# Shaping a minibinder against a Saccharibacillus thioredoxin

Target, the thiol reductase thioredoxin from Saccharibacillus: MRETTEKELGGWIEAGERQIIVFGHTPFCGTCKAARRMLEVVEQMRSDIDIYALDLNFAPAFIERYRIGSTPSLSVFEPGNREPRTVYAMRSVPRLLDFIEDSAG

Starting minibinder, 79 residues: QPYYIFFFLLLNPGVQNPEKGFKEMVELYKENGYDEVVKELEKNKKLIISSSKYSSFDDLSDELKEIFKKIMELVRKNQ

The predicted pose of the binder on its target:
Amino acid sequence: MRETTEKELGGWIEAGERQIIVFGHTPFCGTCKAARRMLEVVEQMRSDIDIYALDLNFAPAFIERYRIGSTPSLSVFEPGNREPRTVYAMRSVPRLLDFIEDSAG
Amino acid sequence: QPYYIFFFLLLNPGVQNPEKGFKEMVELYKENGYDEVVKELEKNKKLIISSSKYSSFDDLSDELKEIFKKIMELVRKNQ
């Protein structure tokens, strides 16, 4: 899972050319380790899914604009849509896959 | 706006050792050259650690709310 910055993400989200999937985390978040492992399994199962990790300690603008309310978080930006779908309950790999692939939007 | 850092500090529910969490946060900012943030964190260590027992930003004292607001402003300033 690739680490990114809110500056990089802002550019990609503004471009709107592809799905952007963001894992919001902090290094002192105990449940973030389990969530990261599950999302790494998602990436292993699906080579067409790329997830970017964002350290929320260095992402104040991202937190404010998208109203991130907890850590860990998973935010999905669909192409051409600057408003993400966000979940905080990362309970299982199948549920995370379903959330990522929810085309009903 | 003033509850941004609140989510880093207060919604870290898997860590039962707030003092360890605080130390790791300070080290993270220090390693990345955020010296003004580190100074403010260390100045307010006891109050910040005590915030881990609250579940909502609105329940924090006015003093704690101002501390978190200042920390977020310093993070933005150092970017």

The site is built largely from target loops, around F28, from L56 to F58, and around G69, with a helix presenting P60, I63 and E64. Binder helix 1 lies against target I63 and G69, helix 2 covers target F28, N57 and F58, and helix 4 crosses target P60. All structures and outcomes here are computed, so every statement about binding is a prediction from a modeled interface, not a measurement.

## The C-terminal end and the I63 patch

Round 1 makes R76K+Q79N, and the pair is predicted to improve binding. On helix 4, lysine keeps the arginine's salt bridge to target E64 and its contact with P60, and also meets A61. At the binder's terminus, the shorter amide gives up target P60, retains the hydrogen bond to the F58 backbone and adds another to E6. Either change could be responsible, and both are carried forward.

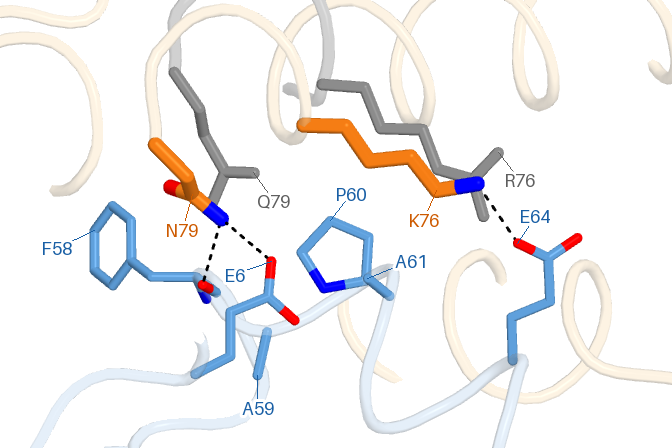
Q79N and R76K beside target E6, F58, P60, A61 and E64, with old side chains in gray, new ones in orange and target residues in blue. In every panel, a dashed line is a polar contact in that particular model; the text follows the consensus of the predictions, so the two can differ.

In round 2, I5M+M25Q ranks higher again. On helix 1, binder I5 by now rests against target I63, I68, G69 and S70, and the longer methionine extends to T71. On helix 2, glutamine trades methionine's packing against target F28 for a hydrogen bond to N57, a natural partner for an amide. Binder P13 also picks up target F28. This becomes the best design so far.

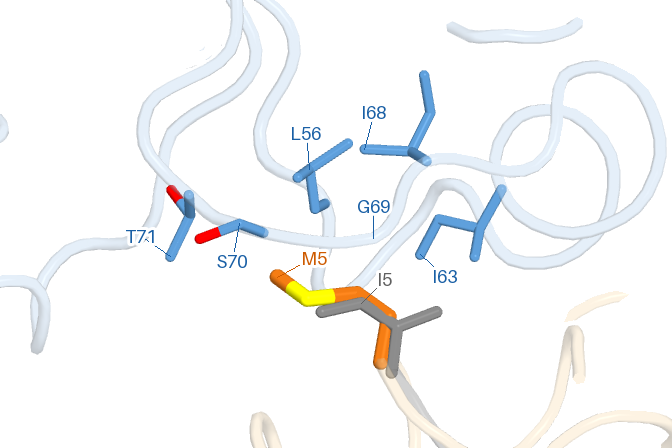
I5M with target I63, I68, G69, S70 and T71.

## The helices over F28, F58 and P60

Round 3, Q25Y+L28T, is expected to reduce affinity sharply. Binder Q25 had bonded to target N57, while L28 nestled among target P27, F28, N57 and F58. The variant cannot be placed reliably, so I can only infer that tyrosine is too bulky or threonine too short and polar.

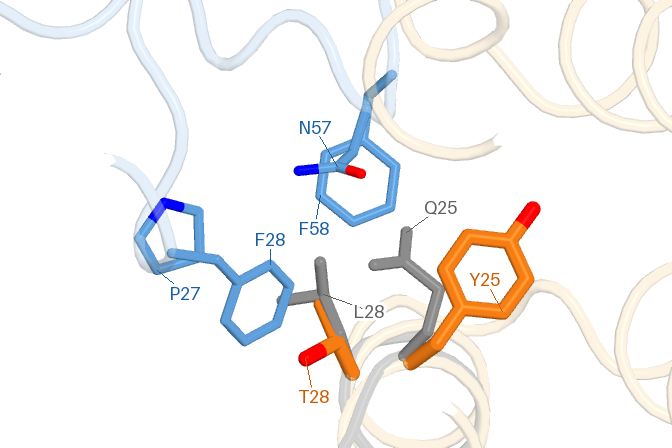
L28T and Q25Y, superimposed on the earlier design's pose, near target P27, F28, N57 and F58.

With M72K+V75R, round 4 ranks far lower. On helix 4, M72 had touched target P60 and E64, and V75 target F58 and P60. No dependable binding mode emerges. Even with E64 nearby, burying positive charges against proline and phenylalanine is probably costly.

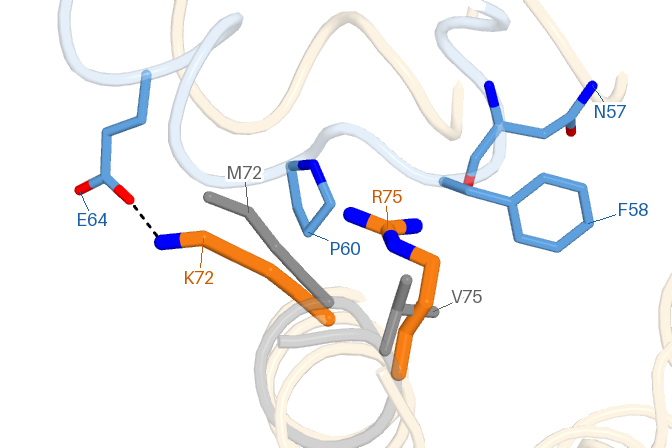
V75R and M72K with target N57, F58, P60 and E64.

Round 5 tries E24A+Y29E, which is computed to be strongly unfavorable. Binder E24 had leaned on target F28, and Y29 had packed against N57 and F58 while hydrogen bonding to the N57 backbone. The new arrangement is uncertain, but a carboxylate seems a poor substitute for that ring and hydroxyl.

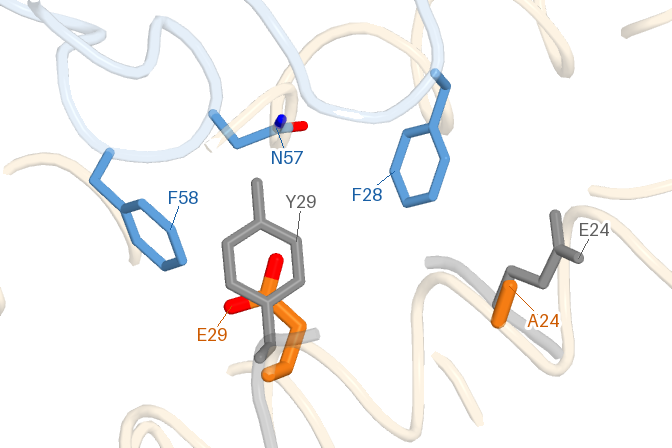
Y29E and E24A, overlaid on the earlier design's pose, beside target F28, N57 and F58.

## The I68 to T71 loop and the rim

M5N+K76L, in round 6, is expected to hurt. Asparagine only grazes target I63, I68 and G69, where methionine packed well. Leucine keeps target P60 and A61 but cannot form the E64 salt bridge. Neighbors adjust too: binder F6 and L10 gain contacts while P2, L9 and V75 lose some. Poorer packing or the missing charge could each explain the drop.

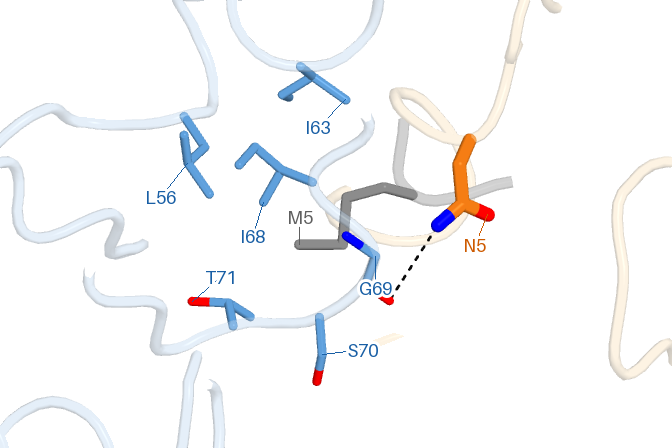
M5N with target L56, I63 and I68 through T71.

Round 7 brings M5L+G21H and is expected to enhance affinity. Leucine covers target I63, I68, G69 and S70 without reaching T71, which suggests that the extra reach is dispensable. On helix 2, histidine just brushes target F28, where glycine made no lasting contact, and binder P13 leaves that ring. The contacts do not readily explain the gain. Both mutations join the best design so far.

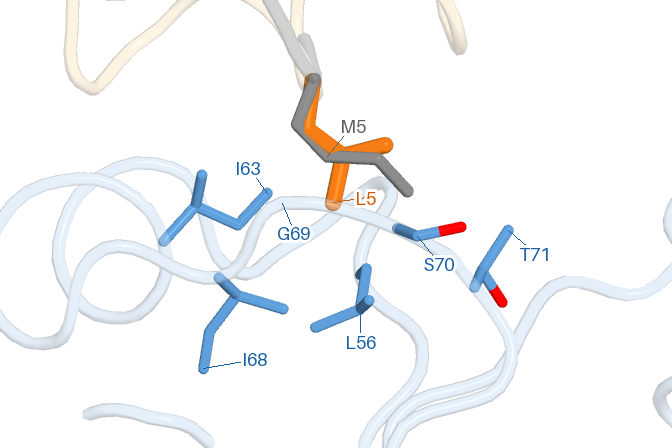
M5L alongside target I63, I68, G69, S70 and T71.

In round 8, Y29F+N79Q is predicted to impair binding severely. Without its hydroxyl, binder residue 29 keeps target F58 but loses both the backbone hydrogen bond and the packing at N57. Glutamine preserves the terminal bonds to target E6 and F58, adding packing against E6 and a backbone hydrogen bond to K7. I therefore suspect the missing hydroxyl, although it is not tested alone.

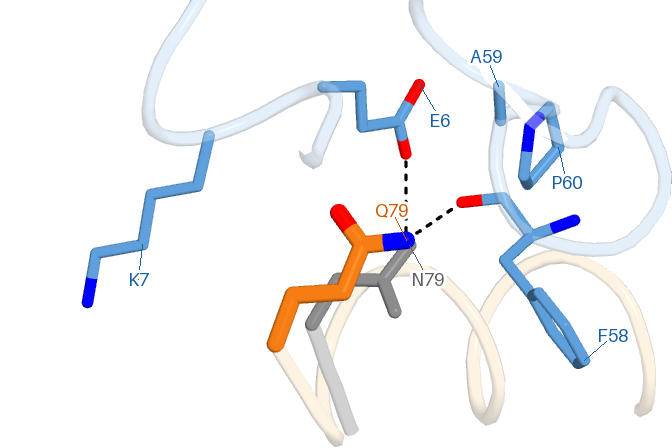
N79Q with target E6, K7, F58, A59 and P60.

Round 9, L5Y+N79H, ranks much lower. Tyrosine retains leucine's partners and adds a hydrogen bond to the target T71 backbone, whereas histidine loses asparagine's hold on target E6 and F58. The detached terminus may be the cost, or the larger ring may fit awkwardly despite its new bond.

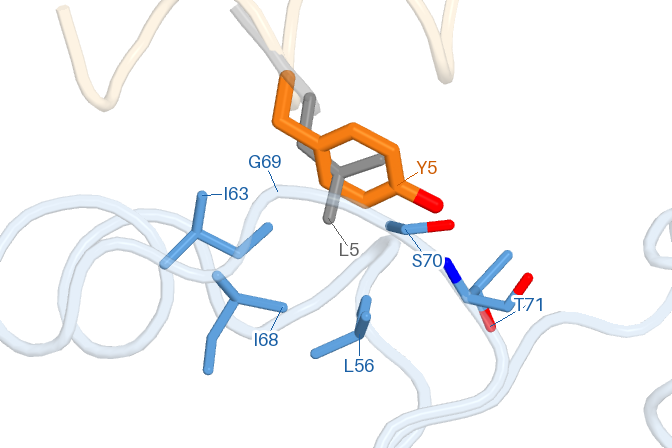
L5Y beside target L56, I63 and I68 through T71.

For round 10, P2H+N79K is computed to be unfavorable. Near the binder's N terminus, histidine lies against target E64 as proline did. Lysine at 79 finds no stable partner, even though target E6 is acidic. As with histidine there, losing the amide's hydrogen bonds is a plausible cause.

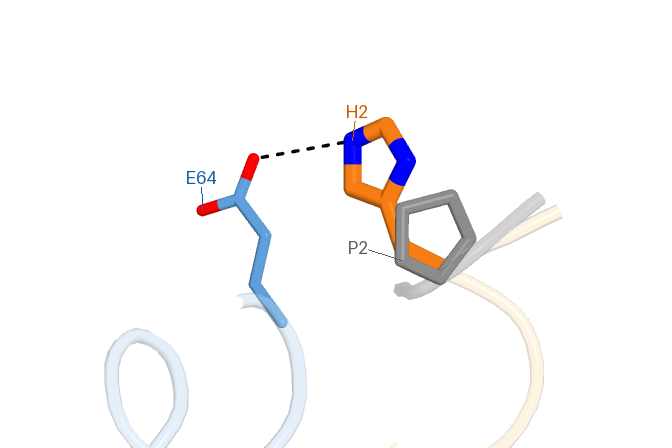
P2H next to target E64.

## Around N57 and its aromatic neighbors

Round 11 introduces L28R+N79Q, expected to reduce affinity greatly. Arginine keeps target P27 and F58, forms a salt bridge with D55 and bonds to N57, but abandons F28. Target N57 gains a backbone hydrogen bond from binder L9 while losing its bond to Q25 and its packing with Y29. Glutamine again preserves the terminal bonds. The new polar contacts apparently fail to repay the disturbed packing, though N79Q, shared with round 8, may contribute.

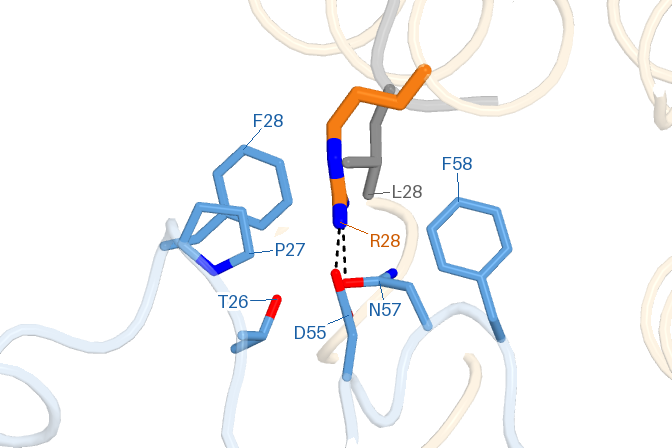
L28R among target P27, F28, D55, N57 and F58.

F6M+K76H ranks far lower in round 12. On helix 1, binder F6 spans target N57, P60 and I63, while methionine holds only I63. Histidine at 76 scarcely reaches target P60 and A61 and loses the E64 salt bridge, as suits a shorter, mostly neutral side chain. Both mutations thin the cover around P60.

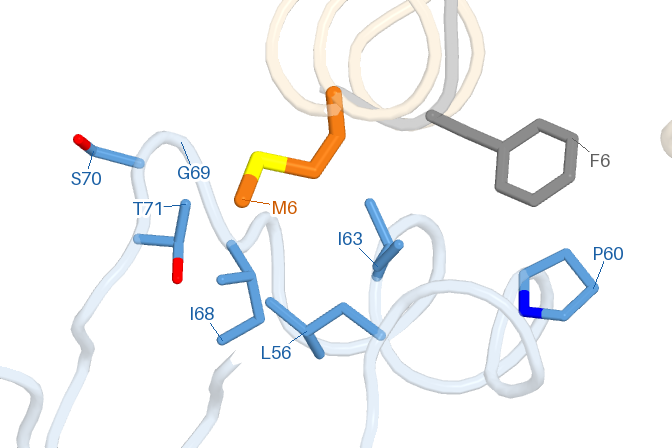
F6M with target L56, P60, I63 and I68 through T71.

Round 13 pairs H21F+E24A and is predicted to impair binding substantially. Phenylalanine now rests on target F28, and alanine still touches it as glutamate did. The binder shifts, however: its L5 loses target S70, F6 loses P60, and L9 loses T26. Closer packing on helix 2 may come at the expense of helix 1.

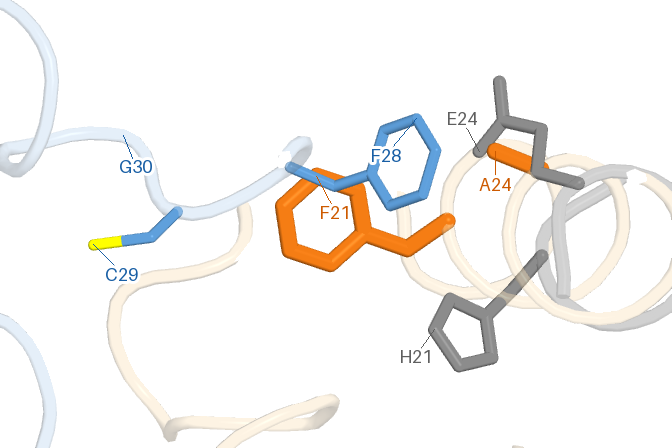
H21F and E24A near target F28, C29 and G30.

In round 14, E24M+Y34V is expected to hurt badly. Binder E24 had flanked target F28, and Y34, in the loop after helix 2, had lain against F58. Valine may be too short to replace that ring, but without a trustworthy model of the complex the cause stays open.

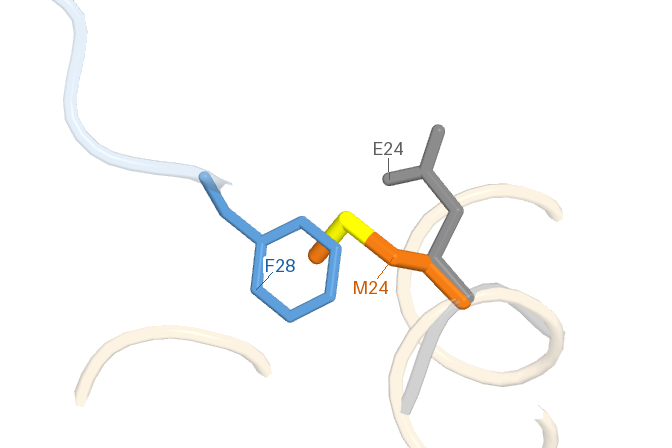
E24M, placed on the earlier design's pose, beside target F28.

Round 15, Q25R+L28V, is computed to be highly unfavorable. In the best design so far, Q25 both touches target F28 and bonds to N57, while L28 bridges target F28 and F58. The variant has no convincing placement. As in round 3, enlarging residue 25 while shortening residue 28 probably spoils the fit, and beta branching also tends to weaken a helix.

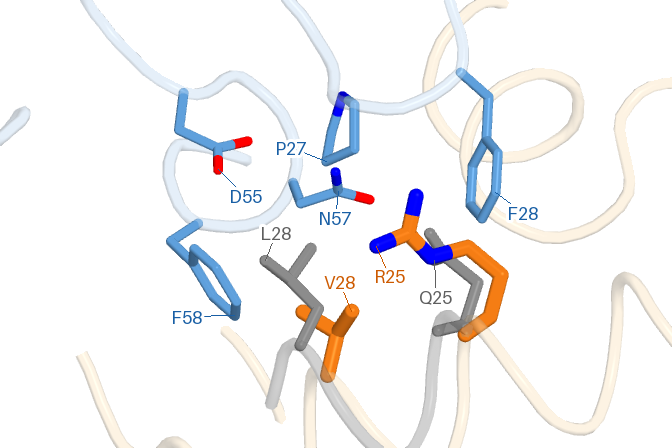
L28V and Q25R with target P27, F28, D55, N57 and F58.

With F6N+Y34L, round 16 ranks much lower. Asparagine keeps target P60 and I63 but loses N57, and leucine still meets F58 as tyrosine did. Target F58 also exchanges packing with binder V75 for packing with N79. These modest changes hardly account for so large a drop, though smaller side chains presumably bury less surface.

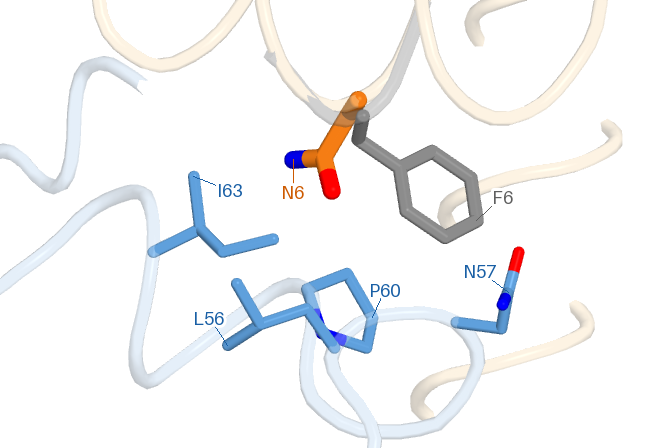
F6N beside target L56, N57, P60 and I63.

## The whole interface

The best design overall comes from round 7: QPYYLFFFLLLNPGVQNPEKHFKEQVELYKENGYDEVVKELEKNKKLIISSSKYSSFDDLSDELKEIFKKIMELVKKNN

It carries I5L+G21H+M25Q+R76K+Q79N, ranks far higher than the start and has a confidently predicted interface.

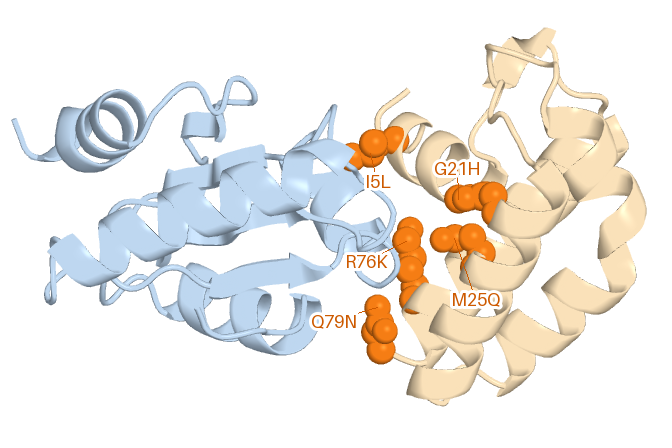
The final complex, with the target in pale blue, the binder in pale orange and side chains that differ from the start as orange spheres.

Because mutations come in pairs, each position's preference is an inference. The predictions favor nonpolar cover across the site: binder L28 among target P27, F28 and F58, Y34 against F58, F6 over P60 and I63, and M72 and V75 on P60. At binder position 5, they favor a medium aliphatic side chain such as leucine against target I63 and the I68 to S70 stretch.

Around that packing, they favor well-placed polar groups: binder Q25 and the Y29 hydroxyl toward target N57, a positive charge at 76 for target E64, and asparagine at 79 for target E6 and the F58 backbone. They argue against charges at binder positions 28, 29, 72 and 75, smaller side chains at 6, 28 and 34, extra bulk at 21 and 25, and replacing E24. A new hydrogen bond or salt bridge is not expected to help if it unsettles the contacts already in place.